Minibinder variants against the McjB C-terminal domain

The binder covers a surface made of two strands, the loop between them, part of a helix and several neighboring loops. Aromatic side chains are spread across this surface, with lysines and acidic residues among them. The target is the bacterial microcin J25-processing protein McjB C-terminal domain-containing protein, and the binder is a 71-residue minibinder with three helices.

Target sequence: MRNNVRLSKAQIDQSALALLTFLGQNRHDRTFEYPFGYSYPTNCCESVSLILTYLLEEKYNLKTVEIVKGKKRLKYEFHYWVRVGDLHYDLTAHQFPRRKPIIGALAHPLFFKFPDWEIEKGRDFVERDQVIEAYRHGVIPF

Starting binder sequence: GPRRDDDNFSFEDAEILEAEIRALIDEVERRGIEPSPRLQRMIKKARRNPHPLRAFAFHIRDSLREFLAEN

Co-folded model of the target and the binder:
């Protein structure tokens, strides 16, 4: 029996795009509050990465979702995004000049800007249960 | 836009801010008054991640200062 072993990239990308659209609208109508959501897409890369991670794990039962914490070499500046296997998702990349959100890409151009990266394991900043409850009640489309 | 001057925030500024956060957390624990669940989560995050995003660092510092001023 094959359950979710061959989940298509297209399904995950479609969900990520729905979340991307929601995050932009939510900045203004505030139907879901999360840390720094008011300033989306700025200052909230960690929050958004956690939200996306929780939704991917909940909807798709994925075991390969990781949060990347990237660090610049010469400035005290960090950026967070999500990796699903070897695919990158960055729903806050457009906070940077001339950058667009990244949906399911094998390469993330911001790696060259944030070359000292690590996998972030802490998940205390955004409550999983609050995100999942909002998803189940139809507040967050995914 | 950013809530701070990104062009002038140095590693030395970060060290000073991180040290203040640690001192504020120690003072909250010394007073023995339980912070809100949200502030408790921020304290836990700060202890686990000594080099947080700048926005978080300013936010927790301000939240800790406010808690201590009220209690």
């Amino acid at each position: 029996m094959r359950n979710n072993v061959r989940l298509s990239k297209a399904q995950i990308d479609q969900s990520a795009l729905a979340l991307l659209t929601f995050l932009g609208q939510n900045r203004h109508d505030r139907t879901f509050e999360y840390p720094f959501g008011y300033s989306y897409p700025t200052n909230c890369c960690e929050s958004v990465s956690l939200i996306l991670t929780y939704l991917l794990e909940e909807k798709y039962n994925l075991k390969t979702v990781e949060i990347v914490k990237g660090k610049k070499r010469l400035k005290y500046e960090f950026h967070y995004w999500v990796r699903v296997g070897d695919l990158h998702y960055d729903l806050t990349a457009h906070q940077f000049p001339r950058r667009k959100p990244i949906i399911g890409a094998l390469a993330h151009p911001l790696f060259f800007k944030f070359p000292d990266w690590e996998i972030e394991k802490g998940r205390d900043f955004v409550e999983r249960d609050q995100v999942i409850e909002a998803y189940r009640h139809g507040v967050i489309p995914f | 836009g950013p809530r701070r001057d990104d062009d002038n925030f140095s590693f030395e500024d970060a060290e000073i801010l991180e040290a203040e956060i640690r001192a504020l957390i120690d003072e909250v624990e010394r007073r023995g008054i339980e912070p809100s669940p949200r502030l408790q989560r921020m304290i836990k995050k700060a202890r686990r991640n000594p080099h947080p995003l700048r926005a978080f660092a300013f936010h927790i510092r301000d939240s800790l200062r406010e808690f201590l001023a009220e209690n």

All structures and effects on binding described here are computed predictions, not laboratory measurements. Each candidate is made from, and compared with, the parent sequence, meaning the best design up to that point.

The first candidate combines Glu18 to Pro in helix 1 with Arg38 to Lys in helix 2. Glu18 hydrogen bonds to target Tyr76, while Arg38 has no lasting target contact. If these mutations are made, the binder is predicted to bind worse. It no longer settles into a reliable pose. Proline may disrupt helix 1, although neither mutation is tested alone.

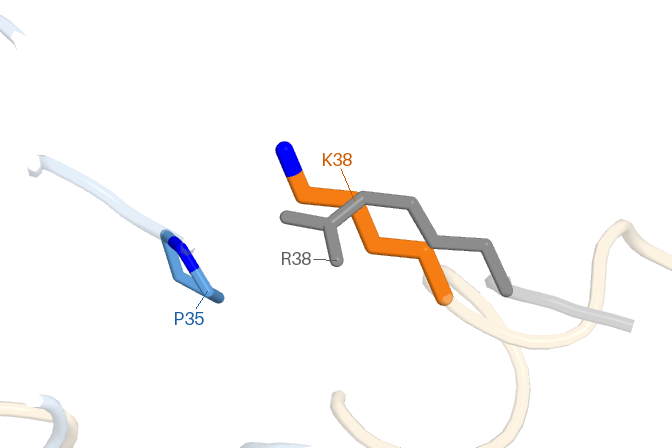
Arg38 to Lys near target Pro35, overlaid on the parent pose, with the old side chain gray, the new one orange and the target blue. The close-ups each come from a single predicted structure, whose polar contacts are dashed; only those that persist from model to model count as bonds in the text.

Next comes Lys45 to Asn in helix 2. The lysine forms a salt bridge with target Glu46 and lies against target Phe125. If this mutation is applied, binding is expected to go down. The placement of the binder becomes uncertain, plausibly because a short, neutral asparagine supplies neither the charge nor the reach of lysine.

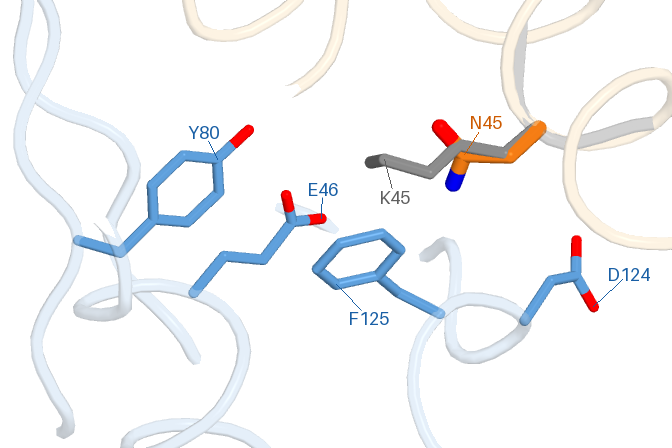
Lys45 to Asn, overlaid on the parent pose, with target Glu46, Tyr80, Asp124 and Phe125.

Phe11 to Lys in helix 1 is paired with Arg48 to Lys in helix 2. Phe11 rests on target Leu74, Lys75 and Tyr76, and Arg48 forms a salt bridge with target Asp124. The predicted grip of this variant loosens, and no dependable complex emerges. Position 48 keeps its charge, so suspicion falls more on trading the ring for a positive charge beside target Lys75, but the effects are not separated.

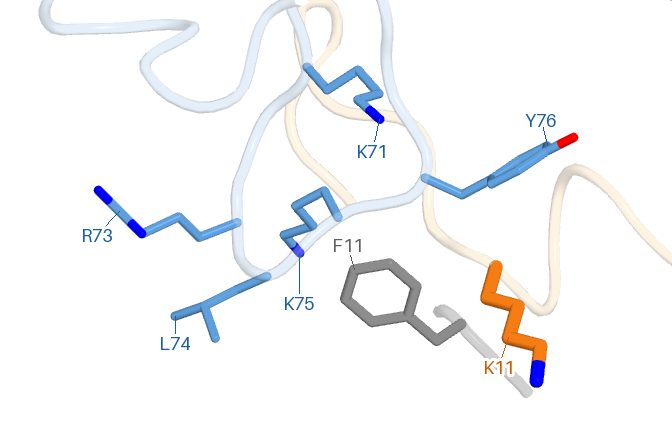
Phe11 to Lys beside target Leu74, Lys75 and Tyr76.

Arg3 to Met changes a residue in the binder's N-terminal loop that has no persistent contact with the target. The thing to know about this mutation is that it leaves the modeled interaction about the same. Methionine finds no steady partner either, which probably explains the result, and the parent sequence is kept.

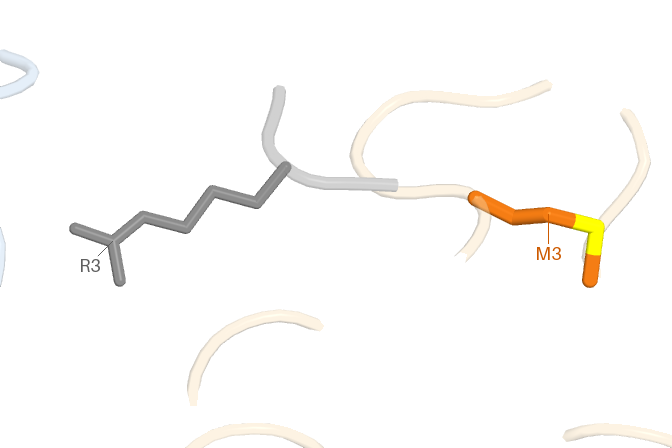
Arg3 to Met, with the old binder overlaid on the new pose and no target residue near enough to draw.

Arg48 to Glu and Asn49 to Gly alter the end of helix 2 and the following loop. Arg48 pairs with target Asp124, and Asn49 hydrogen bonds to target Lys69. In the event of both mutations, predicted affinity decreases. The new contacts cannot be read reliably. Glutamate would be expected to repel Asp124, and glycine may make the loop more flexible, so either could contribute.

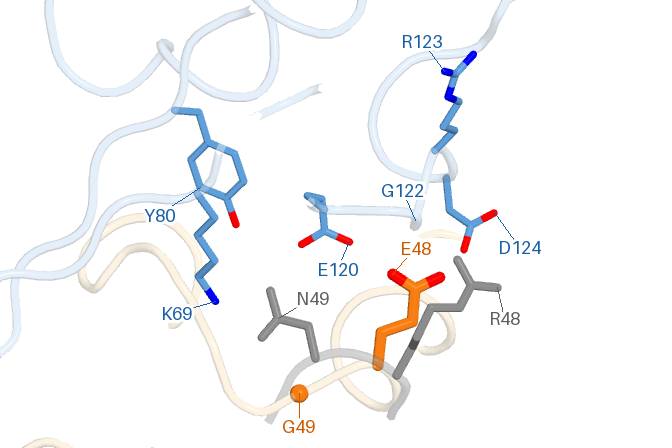
Arg48 to Glu and Asn49 to Gly, overlaid on the parent pose, near target Lys69, Tyr80 and Asp124.

Phe11 to Arg replaces the ring that lies on target Leu74, Lys75 and Tyr76, with no accompanying mutation. Of note, it weakens computed affinity, leaving the binder without a well-defined position. As with lysine, the likely difficulty is a positive side chain facing an already basic target loop in place of a nonpolar ring.

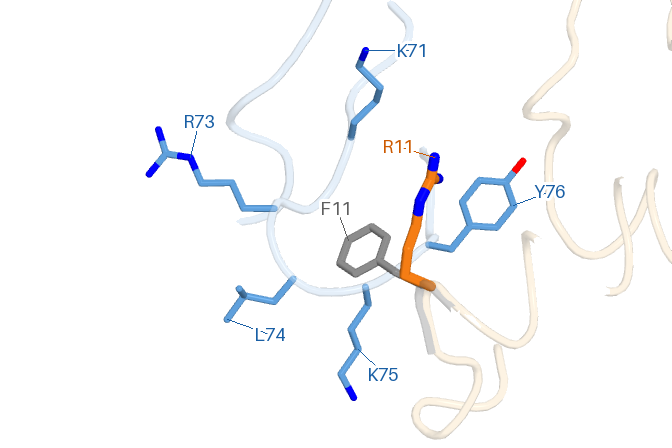
Phe11 to Arg among target Lys71, Arg73, Leu74, Lys75 and Tyr76.

Arg3 to Val and Phe9 to Ile both fall in the N-terminal loop. Arg3 has no regular partner, whereas Phe9 leans on target Tyr76. If the pair is introduced, the binder is expected to bind worse, and its pose is unresolved. Since position 3 tolerates methionine, loss of the Phe9 ring is the likelier cause, though valine is not tested separately.

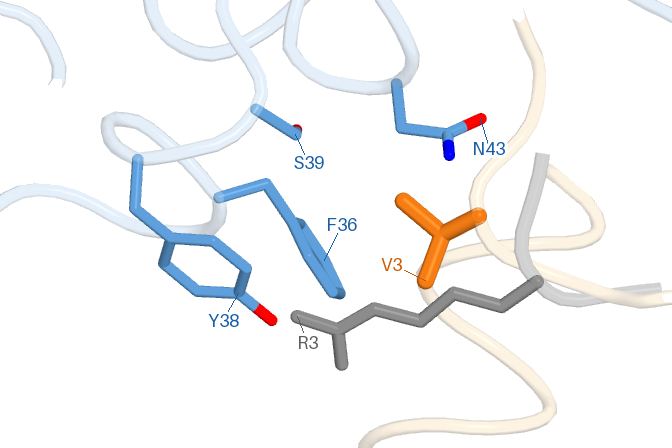
Arg3 to Val with target Phe36, Tyr38, Ser39 and Asn43.

Phe9 to Trp enlarges the aromatic side chain that meets target Tyr76. With this mutation applied, predicted binding goes down. No trustworthy arrangement of the two chains results. Aromatic character alone seems insufficient here, perhaps because the larger ring does not fit the same space.

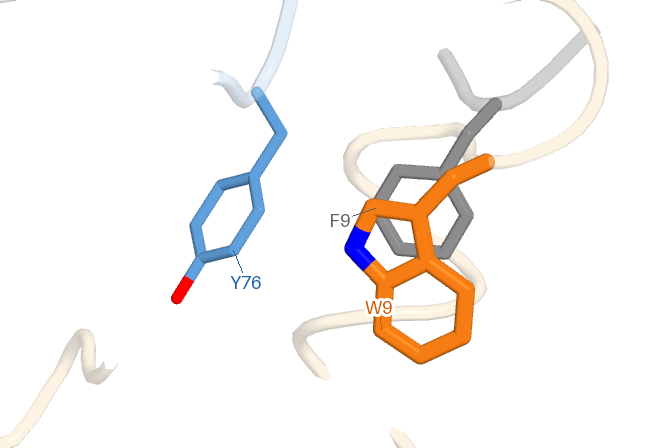
Phe9 to Trp next to target Tyr76.

Leu53 to Lys, in the loop before helix 3, comes with Phe56 to Ser in that helix. Leu53 nestles against target Cys45, Phe78 and Tyr80, and Phe56 against target Phe125. The modeled grip of this variant loosens, with no clear docking position. Both mutations put polar groups against largely nonpolar surface, a probable cost that cannot be divided between them.

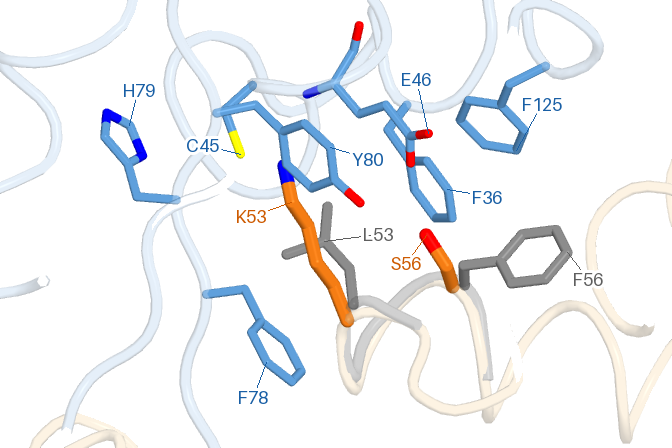
Leu53 to Lys and Phe56 to Ser, overlaid on the parent pose, with target Cys45, Phe78, Tyr80 and Phe125.

Ala57 to Leu lengthens a helix 3 side chain that has no steady contact with the target. The point about this mutation is that it greatly strengthens the predicted interaction. Leu57 reaches target Tyr76 and probably fills space that alanine leaves empty. Elsewhere, binder Asp7 gains a backbone hydrogen bond to target Lys75, and binder Phe56 meets target Phe36. Binder Glu18 loses its hydrogen bond to Tyr76, and binder Lys44 gives up its packing and salt bridge with target Asp124, so those contacts appear dispensable here. This candidate becomes the parent sequence.

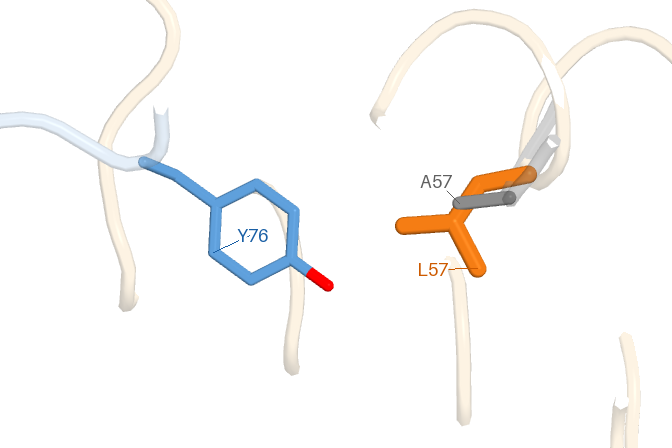
Ala57 to Leu beside target Tyr76.

Lys45 to Asn now appears together with His51 to Glu, in the loop after helix 2. Lys45 engages target Glu46 and Phe125, while His51 touches target Tyr76 and Phe78 and makes a backbone hydrogen bond to target Lys69. In the event of both mutations, affinity is predicted to increase. Glu51 keeps the Lys69 and Phe78 contacts and adds a salt bridge with target Lys71, whereas Asn45 only grazes target Asp124 and Phe125. Asn45 alone is unfavorable in the starting design, so the new salt bridge plausibly drives the gain, but the background differs and Glu51 is not tested alone. Both mutations are carried forward.

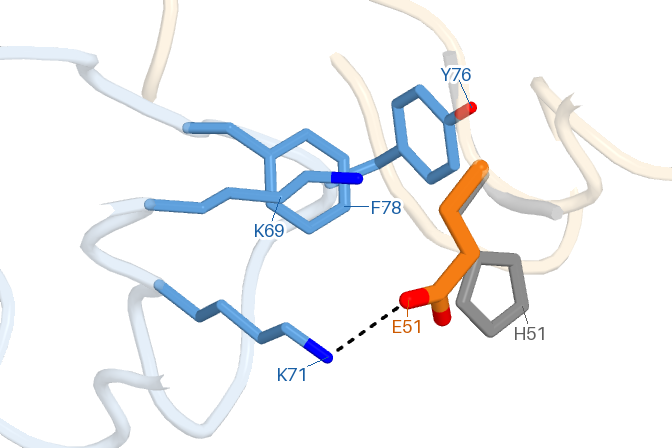
His51 to Glu with target Lys69, Lys71, Tyr76 and Phe78.

Asp7 to Pro in the N-terminal loop is combined with Asn45 to Tyr. Asp7 makes a backbone hydrogen bond to target Lys75 and sits near the like-charged target Glu77, and Asn45 brushes target Asp124 and Phe125. Of note, the pair improves computed affinity. Pro7 retains the backbone bond, while Tyr45 hydrogen bonds to target Glu46 and lies against Phe125, recovering the partners of the original lysine. Relief of charge repulsion and the longer reach at position 45 may both help, and both mutations enter the parent sequence.

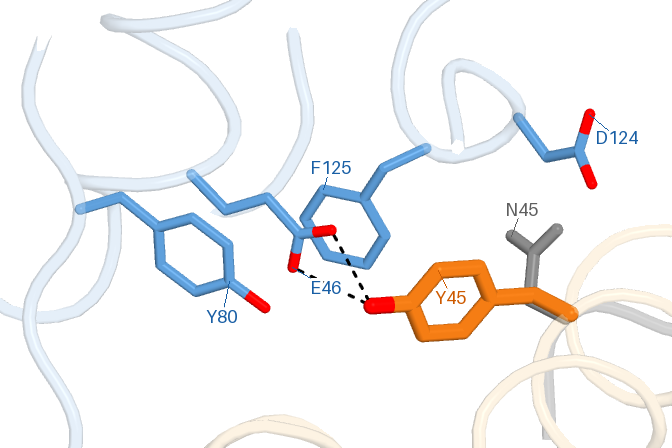
Asn45 to Tyr with target Glu46, Tyr80, Asp124 and Phe125.

Leu57 to Ser puts a small polar residue where helix 3 meets target Tyr76. If this mutation is made, the binder is predicted to bind far worse. Ser57 holds no consistent contact, and the binder shifts on the target. Together with the alanine result, this suggests that the position needs enough nonpolar bulk to reach Tyr76.

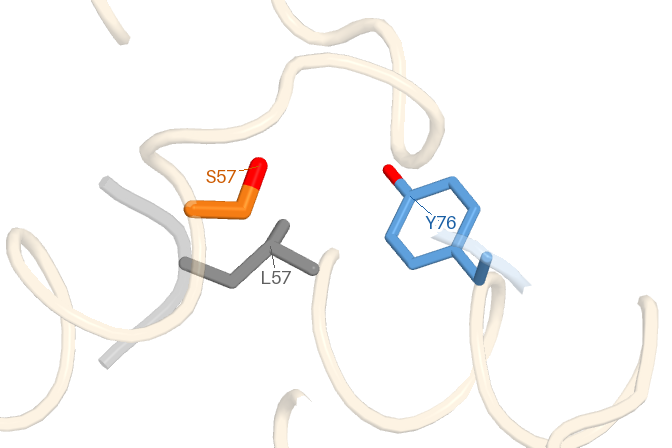
Leu57 to Ser beside target Tyr76.

Pro37 to Lys in helix 2 accompanies Leu53 to Ser. Pro37 has no stable target contact, while Leu53 sits against target Cys45, Phe78 and Tyr80. If both are applied, modeled binding goes down sharply. Lys37 finds no partner, and Ser53 only skims target Tyr76, Phe78 and Tyr80. Lost leucine packing is the likelier explanation, although an effect of Lys37 on the binder's fold is not excluded.

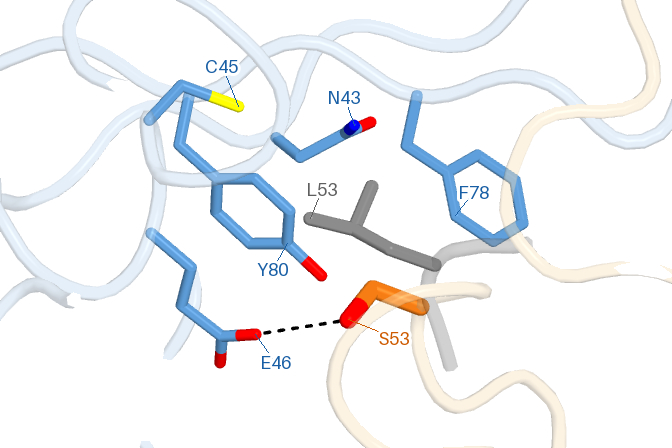
Leu53 to Ser near target Cys45, Phe78 and Tyr80.

Phe9 to Tyr adds a hydroxyl to the ring. In the current parent sequence, Phe9 both rests on target Tyr76 and shares a backbone-to-backbone hydrogen bond with it. The predicted grip of this variant loosens greatly. There is no reliable pose, so contacts do not explain the size of the loss. With isoleucine and tryptophan also appearing in poorer candidates, the site may be selective for the shape of phenylalanine.

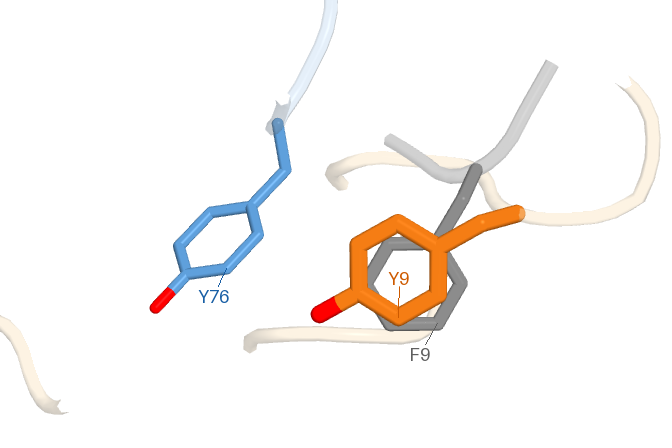
Phe9 to Tyr, overlaid on the parent pose, next to target Tyr76.

Phe11 to Glu and Ala14 to Met both lie in helix 1. Phe11 covers target Leu74, Lys75 and Tyr76, and Ala14 also touches Tyr76. In the event of these mutations, affinity is expected to decrease steeply, and the binder cannot be placed with confidence. Candidates with either charge at position 11 fare poorly, which points to loss of the ring, though methionine may also crowd Tyr76.

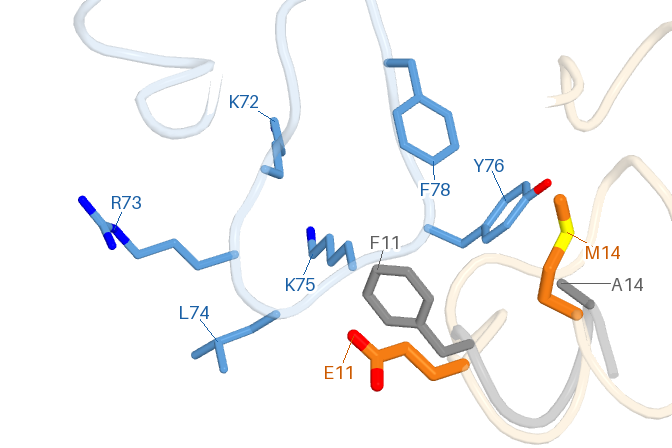
Phe11 to Glu and Ala14 to Met with target Leu74, Lys75, Tyr76 and Phe78.

The best design overall differs from the start by Asp7 to Pro, Lys45 to Tyr, His51 to Glu and Ala57 to Leu. It is predicted to bind far better than the starting binder, and its interface is modeled with confidence.

Final binder sequence: GPRRDDPNFSFEDAEILEAEIRALIDEVERRGIEPSPRLQRMIKYARRNPEPLRAFLFHIRDSLREFLAEN

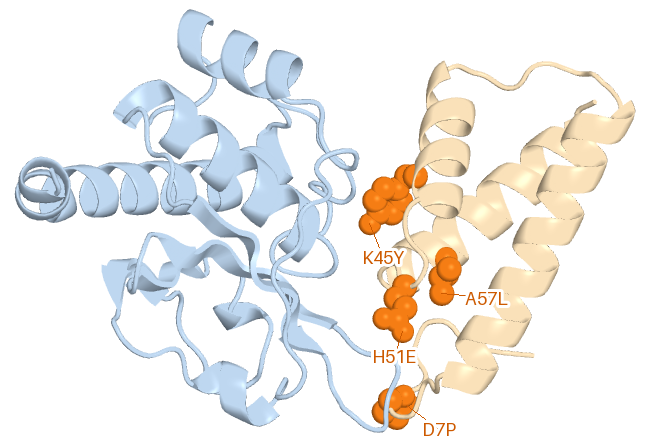
The whole final complex, with the target pale blue, the binder pale orange and side chains that differ from the start as orange spheres.

The predictions favor a binder that surrounds target Tyr76 with nonpolar side chains: phenylalanine at positions 9 and 11, a small residue such as alanine at 14, and leucine at 57, whose benefit is the most clearly isolated. Binder Pro7, Phe9 and Pro52 add backbone hydrogen bonds to the same target loop. Nearby, they favor Leu53 against target Cys45, Phe78 and Tyr80, and Phe56 against target Phe125. Binder Ala55 and His59 cover target Phe36, but alternatives there are untested.

Among the polar contacts, the favored arrangement has glutamate at 51 facing target Lys71, arginine at 48 facing target Asp124, and a long hydrogen bond donor such as tyrosine at 45 that reaches target Glu46 and Phe125. These preferences rest largely on paired mutations. The predictions argue against charged residues at 11, even close aromatic substitutes at 9, and small or polar residues at 53 and 57. With less certainty, they also disfavor serine at 56, an acidic residue at 48 and proline within helix 1.